Scientist: The target is an NleG family type III secretion effector from Escherichia coli, and the binder is a nanobody.

Target sequence: RSTSKTPSYTKSVSWQHHPQSQESIQDKISQCKFPVSSGNFQCPPESIQCPITLERPEEGVFVKNSDSSAVCTLFDVDALSRVVNDGSVHPLTRAPITPSMIVKPEECKYDPARGSFIIKDS

Starting nanobody: EVQLVESGGRLVRTGGSLRLSCAASGRTSSIKIAGWFRQAPGKEREVVAAINVSGGRTWHADFVKGRFTISRDNAKNTVYLQMNSLKPEDTAVYYCAAQDERLWLIDSISYWGQGTQVTVSS

A model of the two together, with the target as the first chain:
Amino acid sequence: RSTSKTPSYTKSVSWQHHPQSQESIQDKISQCKFPVSSGNFQCPPESIQCPITLERPEEGVFVKNSDSSAVCTLFDVDALSRVVNDGSVHPLTRAPITPSMIVKPEECKYDPARGSFIIKDS
Amino acid sequence: EVQLVESGGRLVRTGGSLRLSCAASGRTSSIKIAGWFRQAPGKEREVVAAINVSGGRTWHADFVKGRFTISRDNAKNTVYLQMNSLKPEDTAVYYCAAQDERLWLIDSISYWGQGTQVTVSS
Repeated sequence: RSTSKTPSYTKSVSWQHHPQSQESIQDKISQCKFPVSSGNFQCPPESIQCPITLERPEEGVFVKNSDSSAVCTLFDVDALSRVVNDGSVHPLTRAPITPSMIVKPEECKYDPARGSFIIKDS
Repeated sequence: EVQLVESGGRLVRTGGSLRLSCAASGRTSSIKIAGWFRQAPGKEREVVAAINVSGGRTWHADFVKGRFTISRDNAKNTVYLQMNSLKPEDTAVYYCAAQDERLWLIDSISYWGQGTQVTVSS
């Protein structure tokens, strides 16, 4: 029986980011990553997980859902770095990832009304 | 070698409820994450919800939190999406998906169903 998946399901190369763009995003990840612990935020424990891996990350990083969004998402650093290296877009919103979307944990808080993390009002 | 068959999509009124099912068959022991994506006309396919098969951890996109609930019946190899408080913007083809890795990304999905249409009328 034909059980082989088509090898070409993996889309051939789509648009790749410029190397400087990817390096700039990776630099921001390094600057903004943090060790995740249960006491970092006032939130339910199940809210501390990466939507790519469906696990609590050991090292995490917050990414805004878009440049204009107040909502941010916690990702596992290694998983997000793979997305960026592949030239991919934001895993949830499919917006282009920009360095300004990557933020430090102290810029974020948990909003229980939304059930999500958001950028703090300045 | 894994087949996914969705069922349950239909026309419902705004505020209504609907339960989608996705039965998996074949060599299902390799599946680590299962869940749902959706695609509205003229839009890109987007992630809706996921469940970690072994640990049962669930994740839901912000735009469905509090309204949709993913669950799984391990004995039946079936994943469900309970959809409550439906809105016209939930109108889309809903795709069941399964992944052999802990990597819930649209471009890395191992198996896709054919989709089931959900239409929410005003």

What is the site like?

Colleague: With each chain numbered sequentially, the target offers hydrophobic Pro51, Ile52, Leu54, Pro91 and Leu92 on loops and Val83 on a helix, alongside charged Glu55 and Arg94. The nanobody meets them mainly through CDR2, CDR3 and part of its framework. All structures and outcomes here are computed predictions, not measurements.

Scientist: Each candidate is compared with the parent sequence, the best design so far. Would L105A, in CDR3, bind less well?

Colleague: No, it is predicted to bind about as well, so the parent stays. Binder Leu105 lies against target Ile52, Val83 and Pro91, and alanine keeps the last two. New backbone hydrogen bonds elsewhere may offset the loss.

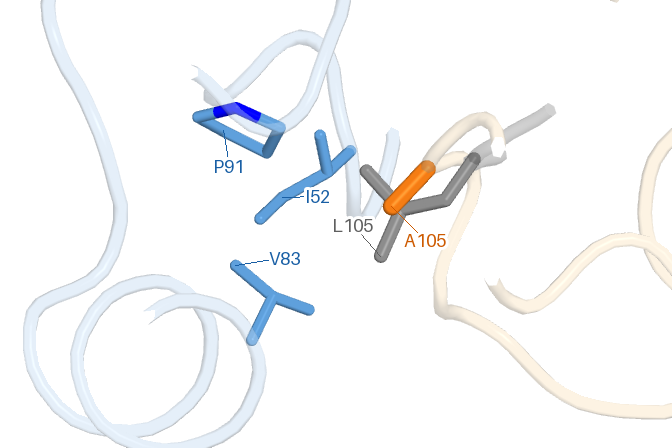
L105A near target Ile52, Val83 and Pro91, with the old side chain gray, the new one orange and target residues blue. Each close-up shows one of several predicted models, with close polar atoms joined by dashes; the description keeps to bonds found in a majority of the models.

Scientist: Would you expect L105K to help engage the target?

Colleague: No, it should hinder engagement. Of those three target residues, lysine keeps only Val83, and its charge probably sits poorly beside nonpolar side chains.

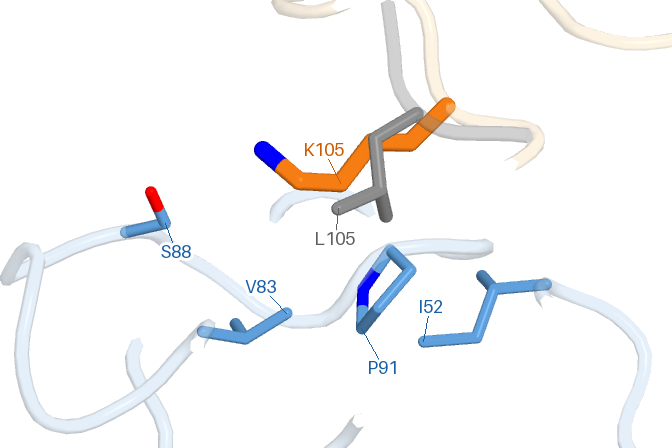
L105K with target Ile52, Val83, Ser88 and Pro91.

Scientist: If we swap in Y111D, does the binder hold on any differently?

Colleague: Not really; the predicted hold is about the same. Neither residue makes steady target contact from this CDR3 position, and the parent keeps tyrosine.

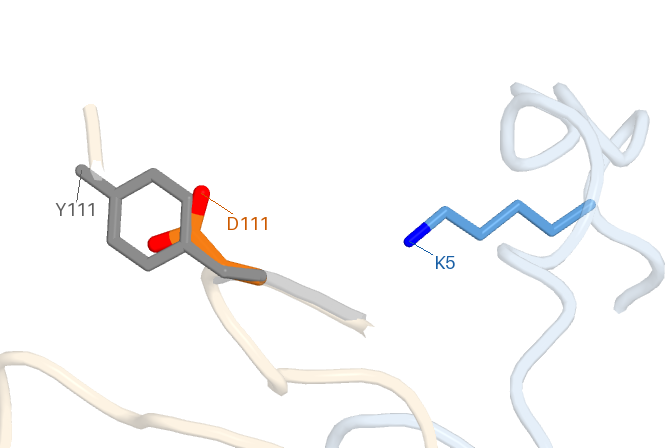
Y111D with target Lys5.

Scientist: What is the expected effect of L105G?

Colleague: It is expected to diminish binding. Glycine loses target Ile52 and Val83 and only grazes Pro91. Having no side chain may also make CDR3 too flexible.

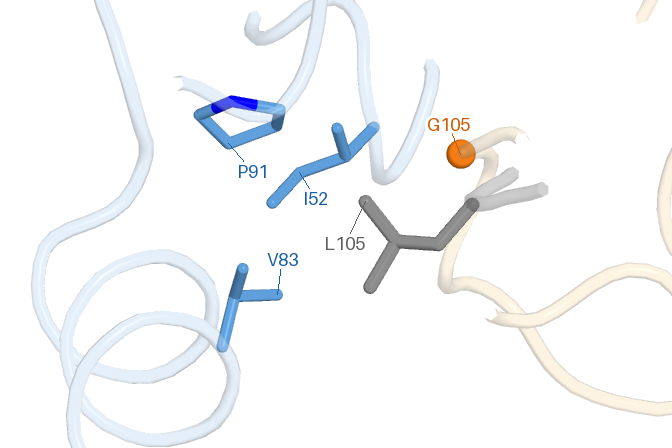
L105G with target Ile52, Val83 and Pro91.

Scientist: Would a candidate with both N52S and T58S, in CDR2, bind less well?

Colleague: No, it is predicted to bind better, and it becomes the parent sequence. Binder Ser52 only brushes target Leu54, where asparagine rested against it. Binder Ser58 retains the backbone hydrogen bond to target Gln49, and binder Arg102 gains a hydrogen bond to the backbone of target Thr53. Smaller side chains may let the loops settle differently, but neither swap can be credited alone.

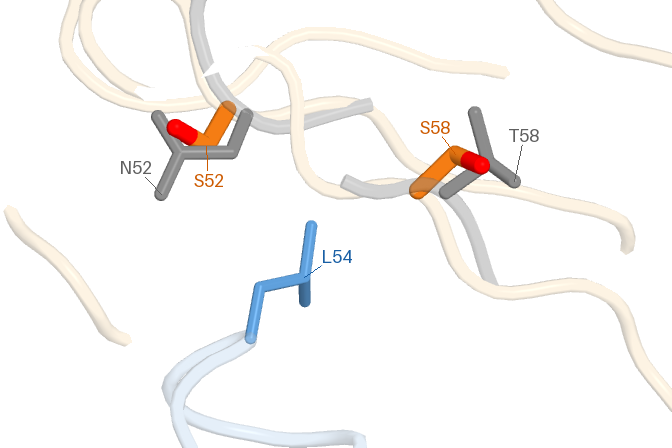
N52S and T58S with target Leu54.

Scientist: Should I51Y help engagement?

Colleague: No, modelled engagement seems unaffected, so isoleucine stays. Either residue at this CDR2 position hardly reaches target Leu54. A contact between binder Lys65 and target Gly115 disappears at no evident cost.

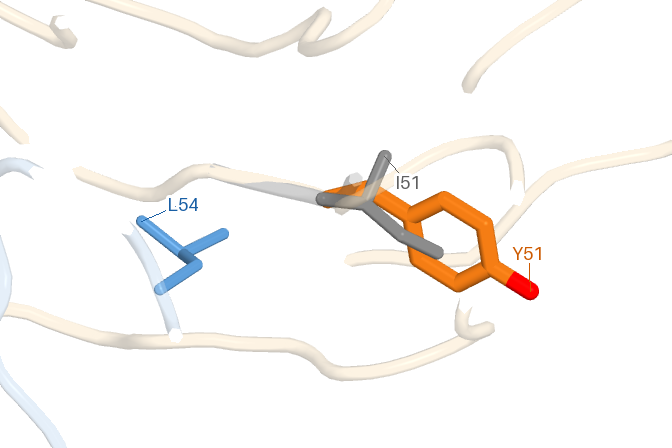
I51Y with target Leu54.

Scientist: Does L103Y, in CDR3, change the binder's hold?

Colleague: Yes, it is predicted to hold on better, and the swap is carried forward. Leucine touches target Ile52 and Arg82; tyrosine adds Thr53 and Ala79, suggesting that the broad ring spans loop and helix better. Binder Arg57 also gains a salt bridge to target Glu55, although some contacts go, including binder Ile33 against target Leu54.

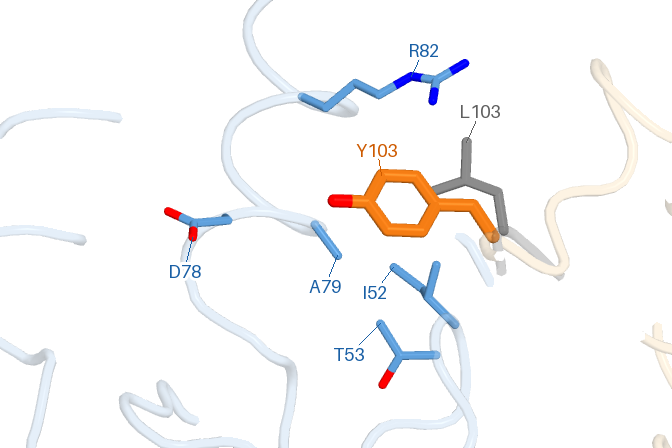
L103Y with target Ile52, Thr53, Ala79 and Arg82.

Scientist: What should L105M do to binding?

Colleague: It is expected to weaken it. Methionine meets the same three target residues as leucine, but binder Trp59 loses target Leu54 and binder Tyr103 loses target Thr53. The cost may lie in those shifts elsewhere.

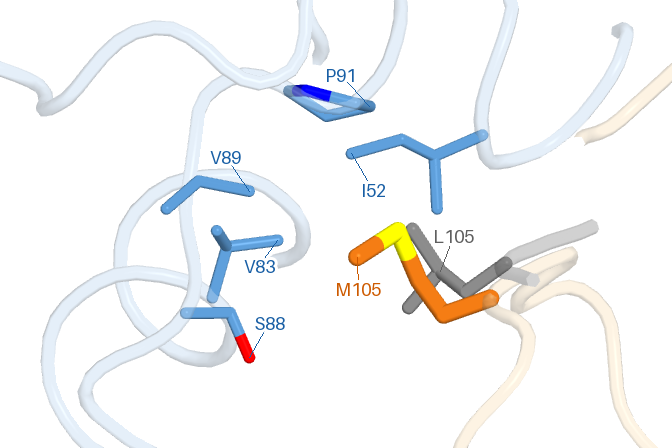
L105M with target Ile52, Val83 and Pro91.

Scientist: Would L105I bind less well than the parent sequence?

Colleague: Yes, less well, by prediction. Isoleucine keeps target Ile52 and Val83 but misses Pro91, while binder Ile106 gains contact with target Arg94. Branching next to the backbone may fit awkwardly here.

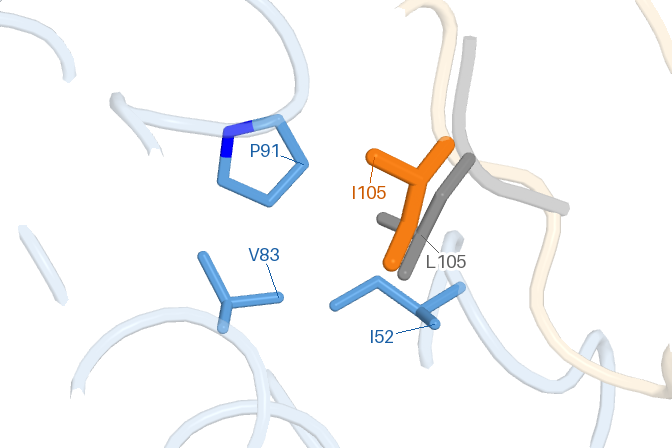
L105I with target Ile52, Val83 and Pro91.

Scientist: Would you expect Y103I to help?

Colleague: No, it should greatly hinder engagement. Isoleucine retains target Ile52 but loses Thr53, Ala79 and Arg82, and the salt bridge to target Glu55 passes from binder Arg57 to Arg102. The shorter side chain seems unable to reach the helix, so tyrosine stays.

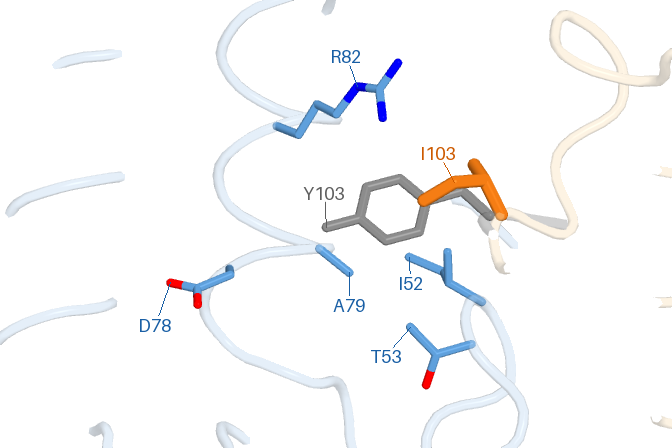
Y103I with target Ile52, Thr53, Ala79 and Arg82.

Scientist: If we swap in L105N, is the hold any different?

Colleague: Yes, the predicted hold improves, making this the parent sequence. Asparagine gives up leucine's packing and only skims target Val83, Ser88 and Pro91, so its own contacts don't explain the gain. Elsewhere, binder Tyr103 loses target Thr53 but hydrogen-bonds to the backbone of target Val83. Binder Ile33 regains target Leu54, and binder Arg102 forms a salt bridge with target Glu55. Asparagine may let the surrounding residues seat better.

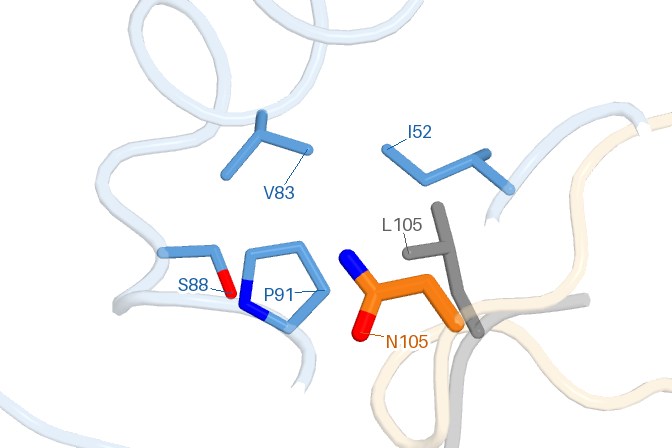
L105N with target Ile52, Val83, Ser88 and Pro91.

Scientist: What effect is expected from E101Y, in CDR3?

Colleague: It is expected to diminish binding. Binder Glu101 forms a salt bridge with target Arg82, whereas tyrosine offers only a hydrogen bond. The negative charge appears to matter, and glutamate stays.

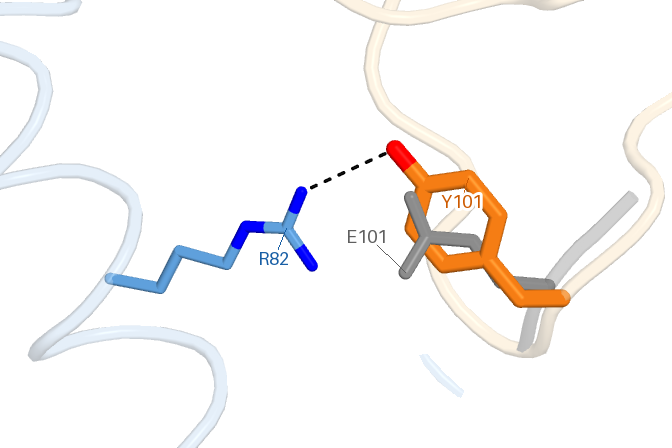
E101Y with target Arg82.

Scientist: Would the Y103F candidate bind less well?

Colleague: No, it should bind about as well. Phenylalanine keeps the packing against target Ile52, Ala79, Arg82 and Val83 while losing the hydrogen bond to the Val83 backbone. That suggests the ring matters more than the hydroxyl. The parent is unchanged.

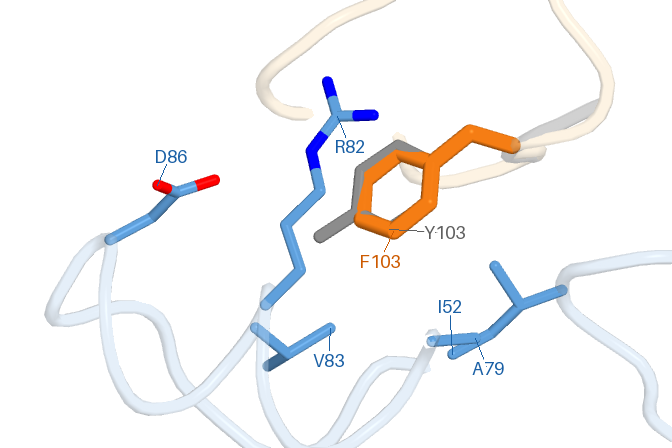
Y103F with target Ile52, Ala79, Arg82 and Val83.

Scientist: Would you expect D107N, also in CDR3, to help engagement?

Colleague: No, it should hinder it. Asparagine preserves aspartate's hydrogen bond to target Ser88 but loses the salt bridge to target Arg94, which also parts from binder Ile106. The two side chains are similar in shape, so charge is the likely reason.

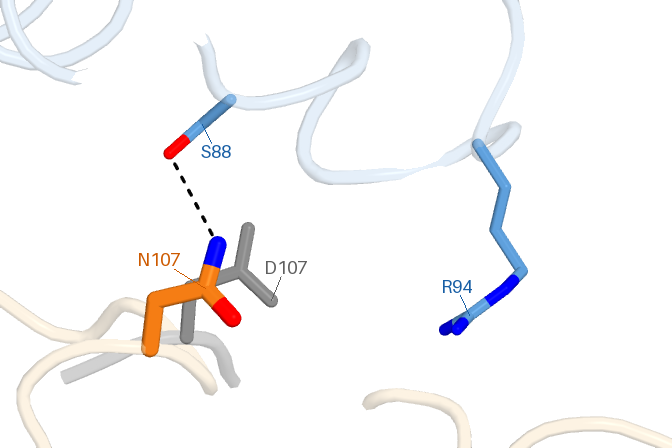
D107N with target Ser88 and Arg94.

Scientist: With R57T and N105S together, does the binder hold on differently?

Colleague: Yes, it is predicted to hold far less well. In CDR2, Arg57 hydrogen-bonds to the backbone of target Leu54 and pairs with target Glu55, while threonine merely brushes target Gln49 and Leu54. In CDR3, serine loses even asparagine's light contacts. Removing arginine is a plausible cause, but this candidate cannot separate the swaps, and neither is kept.

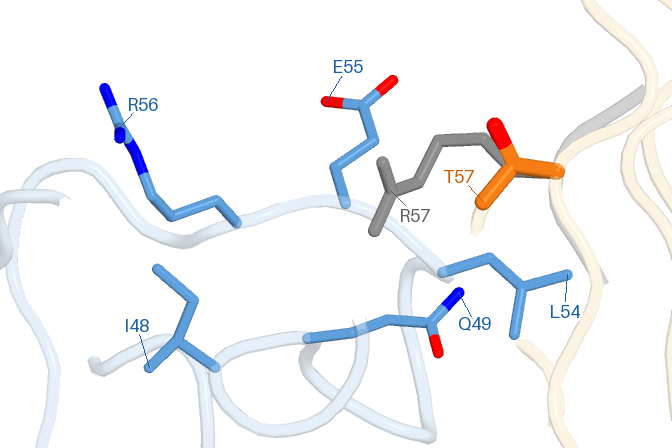
R57T with target Gln49, Leu54 and Glu55.

Scientist: What is the expected effect of I33A, in CDR1?

Colleague: It is expected to diminish binding sharply. Binder Ile33 rests against target Leu54, and alanine may be too short to do so. That explanation is tentative, because this candidate's placement on the target is too uncertain to read contacts from.

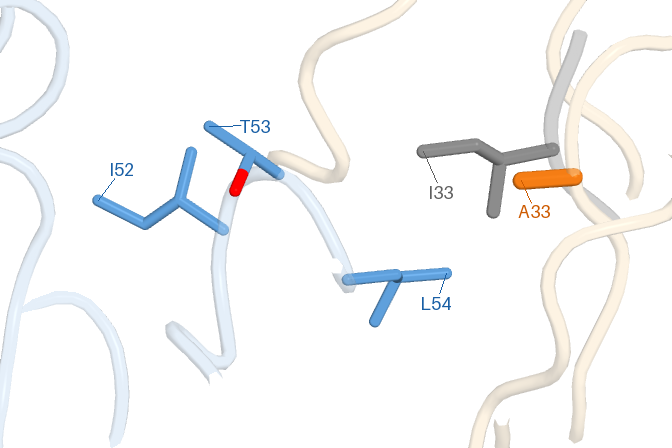
I33A with target Ile52, Thr53 and Leu54.

Scientist: Which design comes out best overall?

Colleague: The one carrying N52S, T58S, L103Y and L105N. It is predicted to bind far better than the start, and its interface is modelled with confidence.

Final sequence: EVQLVESGGRLVRTGGSLRLSCAASGRTSSIKIAGWFRQAPGKEREVVAAISVSGGRSWHADFVKGRFTISRDNAKNTVYLQMNSLKPEDTAVYYCAAQDERYWNIDSISYWGQGTQVTVSS

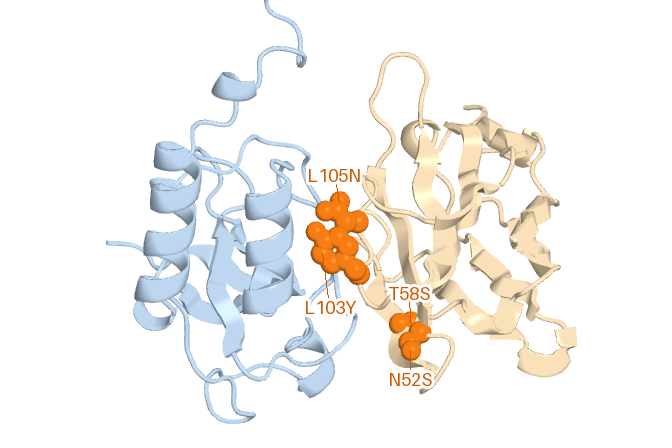
The final complex, with the target pale blue, the binder pale orange and side chains that differ from the start as orange spheres.

Scientist: So what does this target want from a binder?

Colleague: The predictions favor hydrophobic cover for its loops, supported by salt bridges. Binder position 103 does best with an aromatic ring, tyrosine or phenylalanine, reaching from target Ile52 to the helix. Binder Ile33 covers target Leu54. Binder Val47, Ala50, Trp59 and Trp104 supply further packing, though no swap tests them.

They also favor acidic side chains at binder positions 101 and 107, facing target Arg82 and Arg94, with framework Glu44 also pairing with the latter. Binder Arg57 and Arg102 meet target Glu55, though their individual worth is not isolated. The serines at binder positions 52 and 58 are favored as a pair.

Binder position 105 follows no simple packing rule. Asparagine is favored alongside binder Tyr103 and alanine is tolerated in the starting design, while glycine, lysine, methionine and isoleucine all fare worse than leucine. Beyond those, the predictions advise against neutralizing either of those CDR3 acids, shrinking binder Ile33 to alanine, combining R57T with N105S, or trading the ring at binder position 103 for a shorter, branched side chain.